Designing a minibinder against the relaxosome protein TraY

The target was the relaxosome protein TraY, from Gammaproteobacteria.

Target sequence: MTISYKGVTTVVQLDSNANRLLTEAAERSGRSKVAEATIRLRDHLKNFEDIAAEGKRFPVNTSGSND

Starting binder: SNPVADRALGFGEMLVAKGLISKKDADELADKVGERYKNASPKVAKDVIEEFDEMGKMKLSKEEAQRVVRQIIDMAKTMAPDDVFVVVHFPANQ

Modelled complex:
Amino acid sequence: MTISYKGVTTVVQLDSNANRLLTEAAERSGRSKVAEATIRLRDHLKNFEDIAAEGKRFPVNTSGSND
Amino acid sequence: SNPVADRALGFGEMLVAKGLISKKDADELADKVGERYKNASPKVAKDVIEEFDEMGKMKLSKEEAQRVVRQIIDMAKTMAPDDVFVVVHFPANQ
Repeated sequence: MTISYKGVTTVVQLDSNANRLLTEAAERSGRSKVAEATIRLRDHLKNFEDIAAEGKRFPVNTSGSND
Repeated sequence: SNPVADRALGFGEMLVAKGLISKKDADELADKVGERYKNASPKVAKDVIEEFDEMGKMKLSKEEAQRVVRQIIDMAKTMAPDDVFVVVHFPANQ
């Protein structure tokens, strides 16, 4: 049985460096910044259960990876 | 007038026309966003205007519209001059 969650729309503040990186990524992919941010967050959450700090991610299906 | 404030007002007034937010909230959005970005560089202003354009394409519920508008107003009070924002949208049951 799949647990159902309501969709969510929220706003995230970006500093200038994060904005630059996201903007450049969206341009390369041909997506809007909203679509790029959404897919990146979805992908990150799908692959990492927790994050302690930038670069300290914990994989969902881990048996020895901590990157 | 300030092009970011004008675009924020356009977005807010569209939501008012749809019955999703009050005119007072639309005016506050334009006022706080306009004040934050009144001296923004052309690049920052363009980025913010584009976010309002993207939000205008969304089918926001009343609750979502009110929350997003309040979130942006609150952020505009404390953001650094070069900060921007992006909307993240996760549809249900993906």

All structures, and every verdict on whether a change helped binding, were computed rather than measured.

1. With R67Y, I72T and A92E, the binder was predicted to rank above the starting design, and it became the incumbent, the best design so far. In the binder's fourth helix, Y67 traded a hydrogen bond to the target's T9 backbone for packing against target V8 and T10, while the smaller T72 drew back from target V11. Loop residue 92 stayed against target K6, where an acid plausibly suited the positive charge. No substitution could be credited alone.

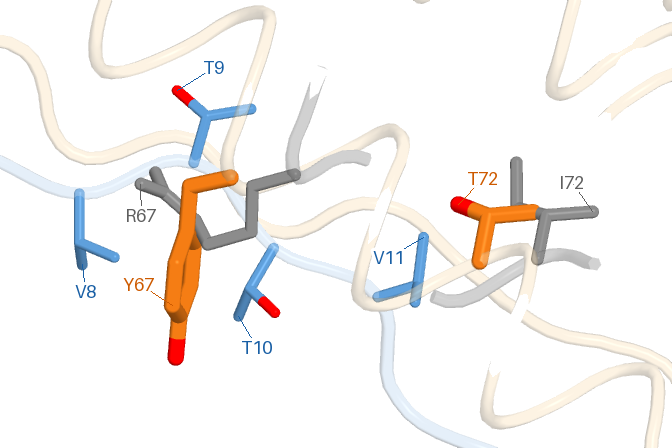
R67Y and I72T near target V8 to V11, with old side chains gray, new ones orange and target residues blue. Only one of the repeated predictions is pictured each time, with dashes for its possible hydrogen bonds; the discussion ignores those that don't recur across predictions.

2. The M75R, V87F and F90A variant was predicted to bind far less tightly than the incumbent. Binder A90 kept its backbone hydrogen bond to target V8 but lost the ring's packing against V8, T38, L41 and R42, a likely cost. R75 gave up methionine's hold on target V11 and Q13, and F87 shifted from target V34 to V11.

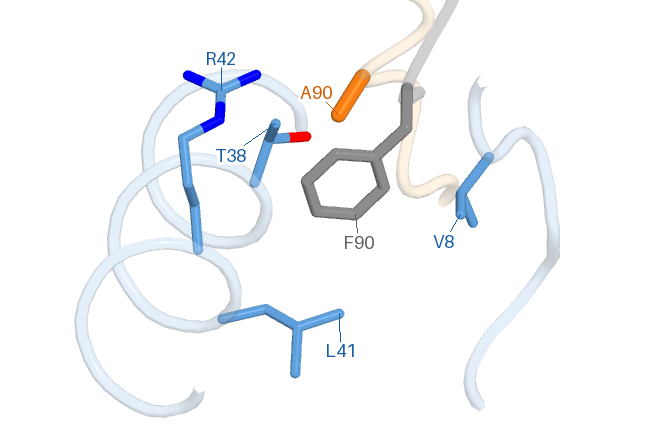
F90A with target V8, T38, L41 and R42.

3. After E51Y, V84W and H89N, predicted binding fell steeply, and no reliable bound structure emerged. In the binder's strand, V84 had paired its backbone with target L14 and nestled against L14 and N19, where tryptophan may have been too bulky. H89 had hydrogen-bonded to target T9 and T38, whereas E51 had only grazed the target.

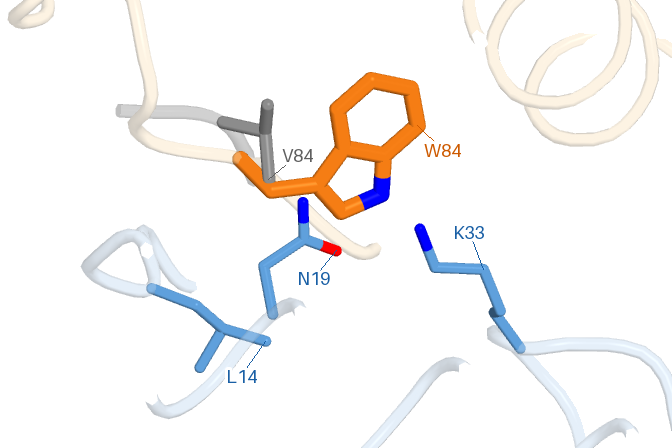
V84W with target L14, N19 and K33.

4. With E51D, V68G and M79L, the binder was expected to rank below the incumbent. Glycine removed the side chain that had rested on target T9 and T10, and may also have loosened the binder's fourth helix. D51 remained marginal, and L79 preserved the contact with target Q13.

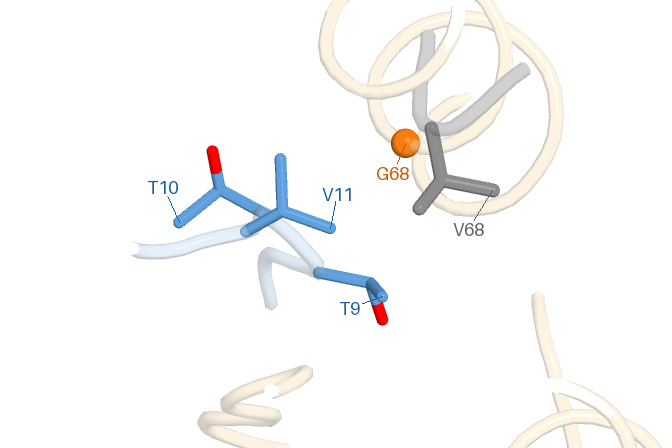
V68G with target T9, T10 and V11.

5. The L29I, V84N and V87I variant had much weaker predicted binding and could not be placed dependably on the target. Asparagine put a polar group where valine had met the greasy target L14, while isoleucine enlarged the side chain beside target V34. Either might have hurt. Binder L29 had made no lasting target contact.

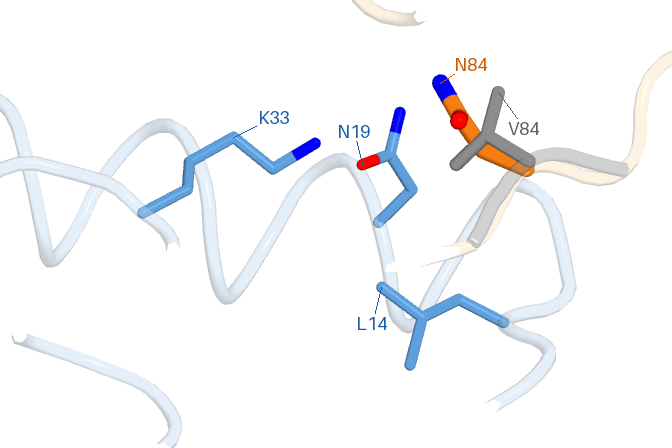
V84N with target L14, N19 and K33.

6. After F85V, V86F and V88L, modelled binding dropped sharply, leaving no trustworthy complex. Binder V86 and V88 had paired with the backbone of target V12 and T10, and their side chains together met T10, V12, L14, L22, K33 and A37. Larger residues probably crowded this surface, while V85 removed the ring that had covered target V11.

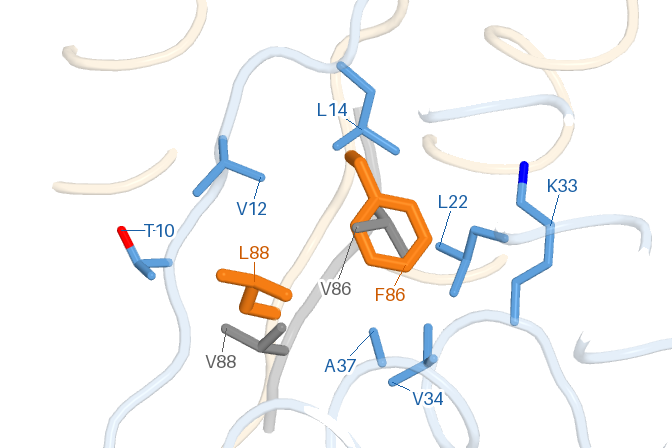
V86F and V88L with target T10, V12, L14, L22, K33, V34 and A37.

7. With E63R and A80P, the binder was predicted to outrank the incumbent, and both substitutions were carried forward. The contacts did not explain this well: position 63 lost its salt bridge to target K6, and P80 stayed at the fringe of target Q13. Proline may have stiffened the loop before the binder's strand, where D83 gained contact with target D15.

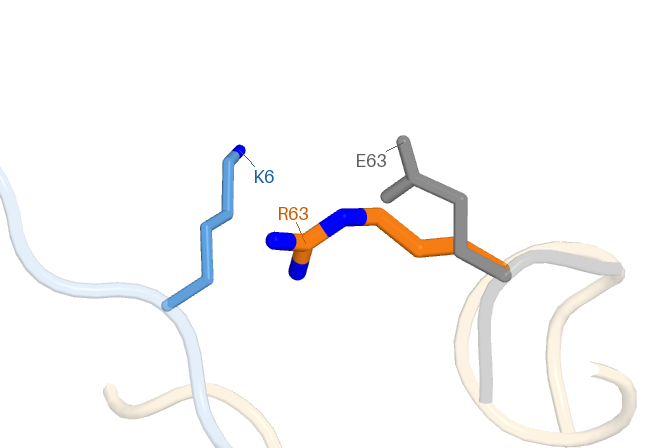
E63R with target K6.

8. The R36K, V87L and F90L variant was predicted to bind much more weakly. Binder L90 still reached target V8, L41 and R42 but no longer T38, suggesting that leucine filled the ring's place incompletely. L87 added contact with target T9 as binder L60 lost it, perhaps a sign of crowding. K36 lay off the interface.

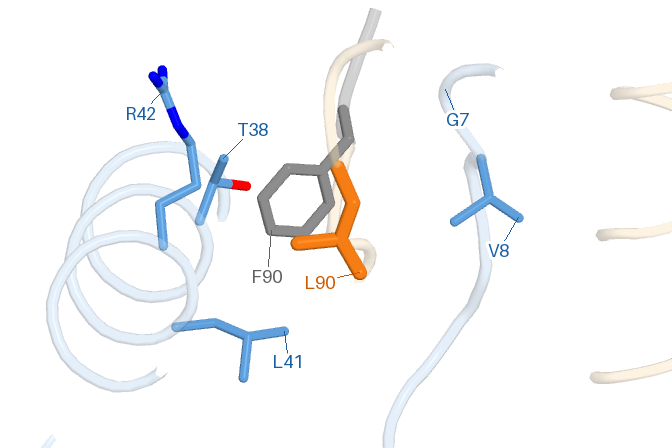
F90L with target G7, V8, T38, L41 and R42.

9. After L60F, Y67R and E92A, the binder was expected to bind far more loosely. A92 forfeited a salt bridge to target K6. R67 recovered its hydrogen bond to the target's T9 backbone but lost tyrosine's packing against V8 and T10, while F60 still met T9. This hinted that the two reverted positions had mattered in step 1, although L60F clouded the comparison.

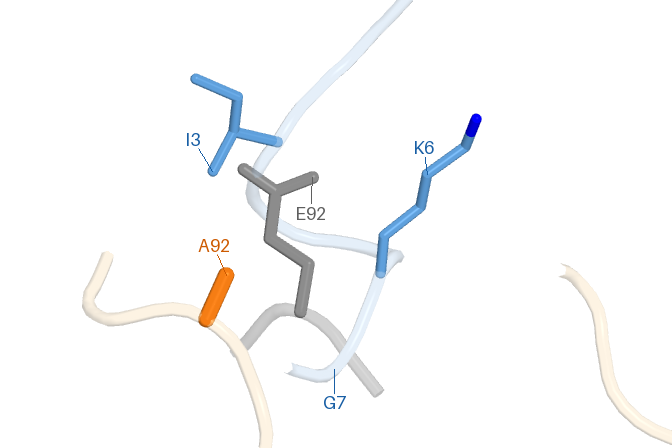
E92A with target I3, K6 and G7.

10. With Y67F, Q71L and P80L, the predicted ranking fell far below the incumbent's. Binder F67 kept target T10 but lost V8, and L71 gained packing against target V11. With the proline gone, binder D83 slipped from target L14 and D15, consistent with P80 having steadied that loop.

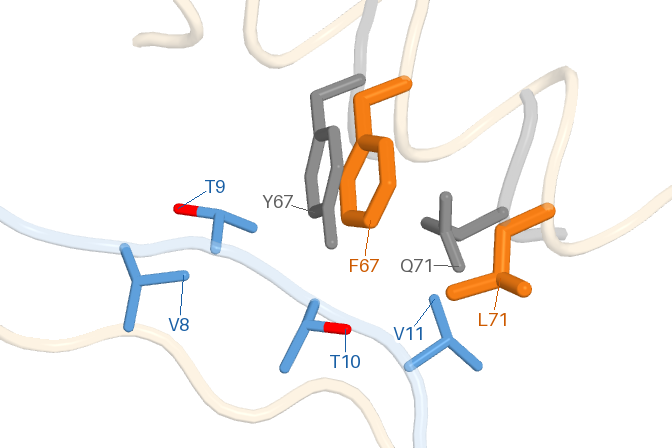
Y67F and Q71L with target V8 to V11.

11. The D83Y and H89K variant was modelled as binding far less tightly. Both new side chains still touched the target, but Y83 lost the hydrogen bond to target Q13 and K89 the one to target T9. Packing apparently could not replace these polar contacts at the ends of the binder's strand.

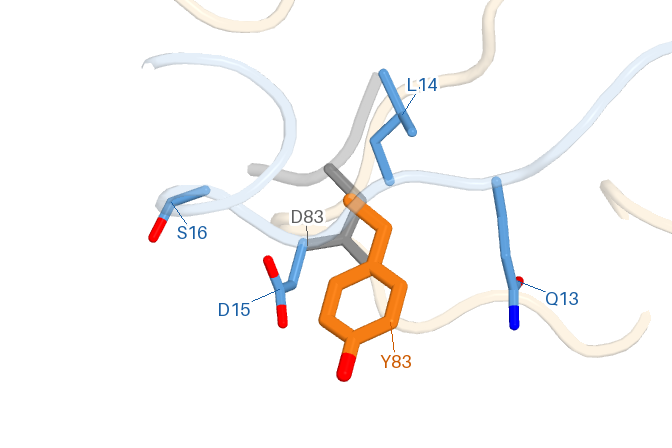
D83Y with target Q13, L14, D15 and S16.

12. After E54Q, Y67F and D83I, predicted binding was much poorer, and the binder's placement became uncertain. Isoleucine could not make aspartate's side-chain hydrogen bond to target Q13. The other substitutions removed a charge beside target V34 and a hydroxyl near target V8 and T10, so the cause remained unresolved.

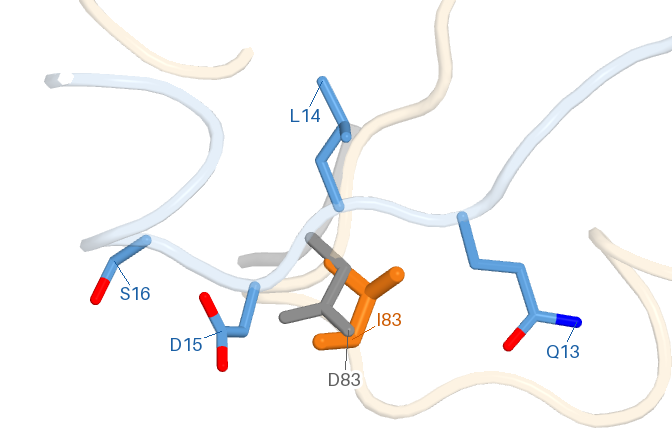
D83I with target Q13, L14, D15 and S16.

13. With K43E, E51M and V87A, the binder was predicted to rank above the incumbent and replaced it. In the third helix, M51 settled against target V34, a hydrophobic partner that glutamate had only brushed, while A87 withdrew from it. Binder E54 gained hydrogen bonds to target S32 and the V34 backbone, and R63 gained one to the target's G7 backbone. Alanine may have let the partners seat more closely. E43 made no persistent contact.

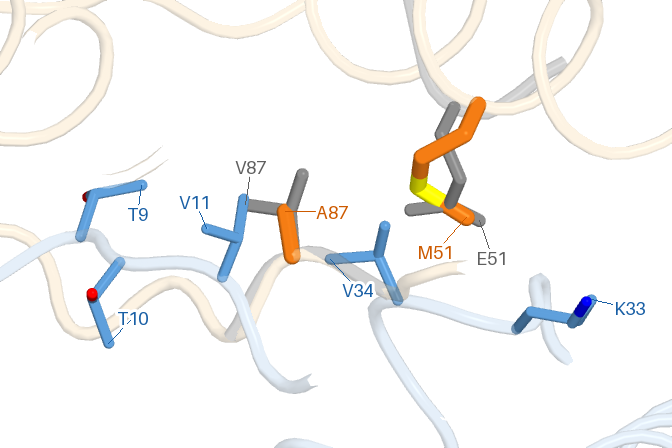
V87A and E51M with target T9, T10, V11, K33 and V34.

14. The E54G and A87L variant was predicted to hold the target far more weakly. Glycine erased the binder's hydrogen bonds to target S32 and V34, along with its packing there. L87 reached target T9 and V34, but these extra contacts evidently did not compensate.

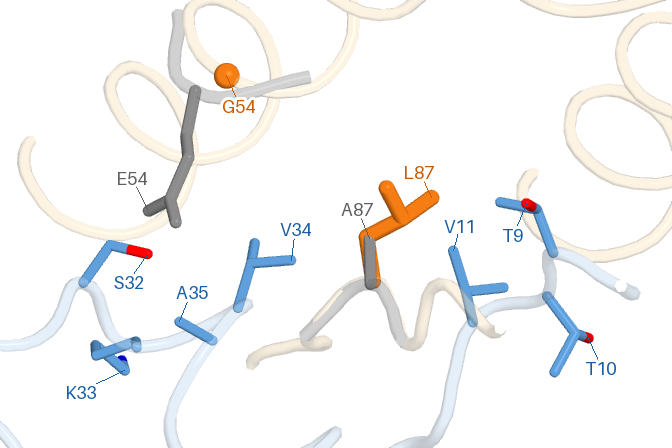
A87L and E54G with target T9 to V11 and S32 to A35.

15. After T72I, P80A and A87I, computed binding was far looser. Binder I72 regained target V11, I87 met target T9 and V34, and A80 lost touch with the target. Yet the hydrogen bonds that binder E54 and R63 had gained in step 13 vanished. Bulk at 87 may have wedged the partners apart, although the two reversions could also have contributed.

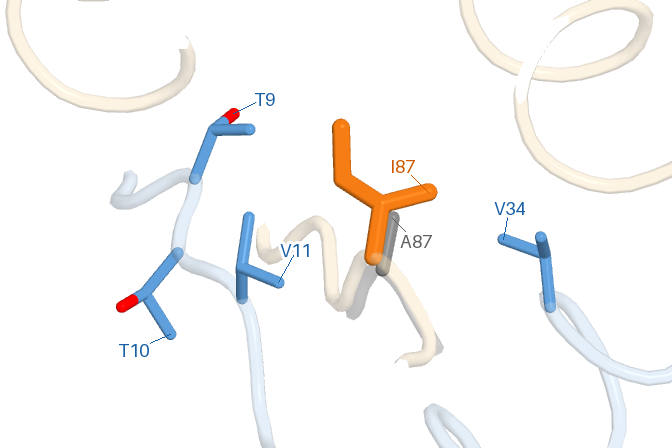
A87I with target T9, T10, V11 and V34.

16. With Y67F, V86L and F90H, the binder was expected to rank well below the incumbent. The more polar H90 kept its backbone pairing but lost the packing against target T38, L41 and R42. L86 gained side-chain contact with target V12 and lost V34, while F67 stayed on target T10. Binder E54 and R63 again lost their hydrogen bonds.

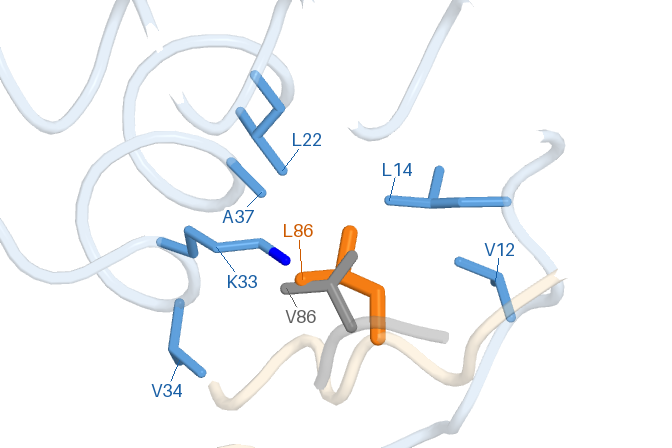
V86L with target V12, L14, L22, K33, V34 and A37.

17. The E54M, V84I and F90Y variant had far weaker predicted affinity. Binder Y90 hydrogen-bonded to target R42 but lost L41 and the backbone pairing with V8, and nearby V88 slid off target T10, V12 and A37. The added hydroxyl may have displaced this end of the strand. M54 lost glutamate's hydrogen bonds, whereas I84 kept valine's contacts.

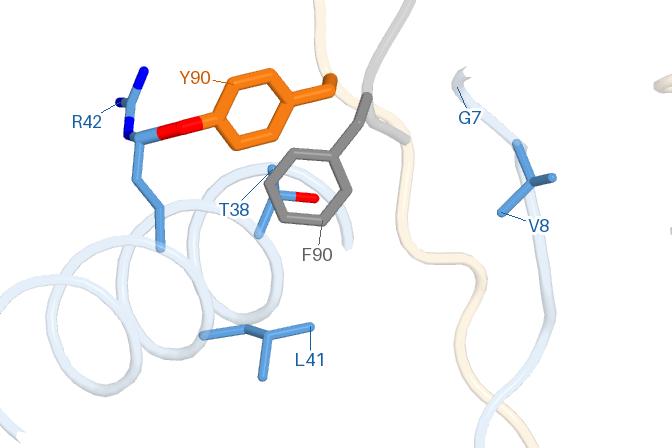
F90Y with target G7, V8, T38, L41 and R42.

18. After Y67L and Q71I, the binder was predicted to bind more loosely. L67 gave up the ring's packing against target T10, and I71 only skimmed target T10 and V11, as glutamine had. Binder R63 also lost its hydrogen bond to target G7. The lost ring seemed the likelier cause.

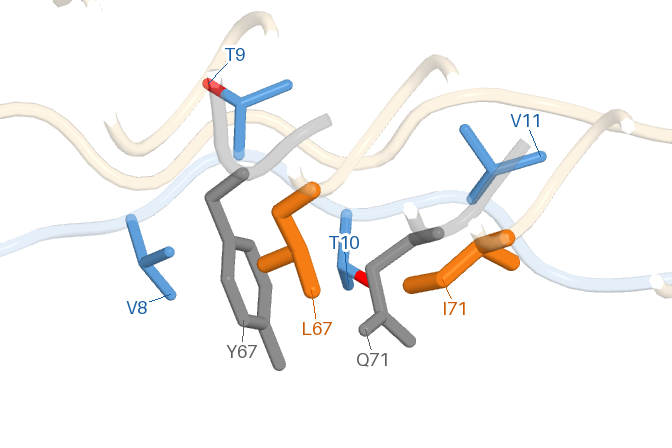
Y67L and Q71I with target V8 to V11.

The best design was that of step 13, carrying K43E, E51M, E63R, R67Y, I72T, A80P, V87A and A92E. It was predicted to rank far above the starting binder, with a confidently modelled interface.

Final binder: SNPVADRALGFGEMLVAKGLISKKDADELADKVGERYKNASPEVAKDVIEMFDEMGKMKLSKREAQYVVRQTIDMAKTMPPDDVFVAVHFPENQ

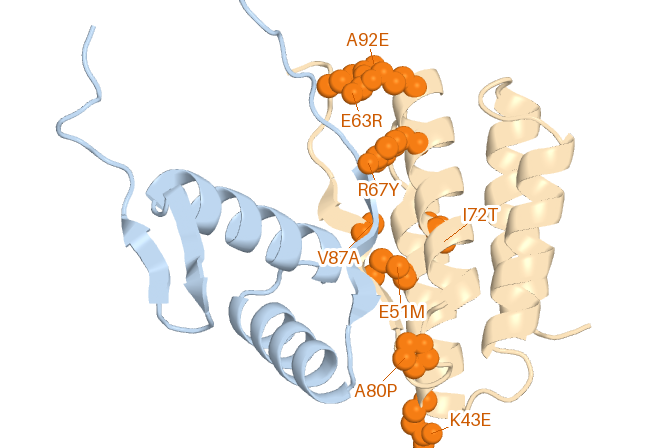
The final complex, with the target pale blue, the binder pale orange and side chains that differ from the start as orange spheres.

The predictions favored a binder whose strand paired, through positions 84, 86, 88 and 90, with the backbone of target L14, V12, T10 and V8. They favored compact valines at the first three and phenylalanine at 90, against target T38, L41 and R42. Designs with alanine, leucine, histidine or tyrosine at 90 all fared much worse. Position 87 appeared best kept small, since the larger residues tried there added contacts only in poorer designs.

Around that strand, the predictions favored hydrogen bonds from binder D83 to target Q13, H89 to target T9, and E54 to target S32 and V34. They also favored hydrophobic cover from M51 on target V34 and M75 on target V11, with Y67 and V68 against target T10, proline at 80 and an acid at 92 near target K6. The changes to avoid were enlarging the strand's valines, putting glycine at helical contacts and trading these hydrogen bonds for bulk. Because substitutions always came in groups, each single-position preference remained an inference.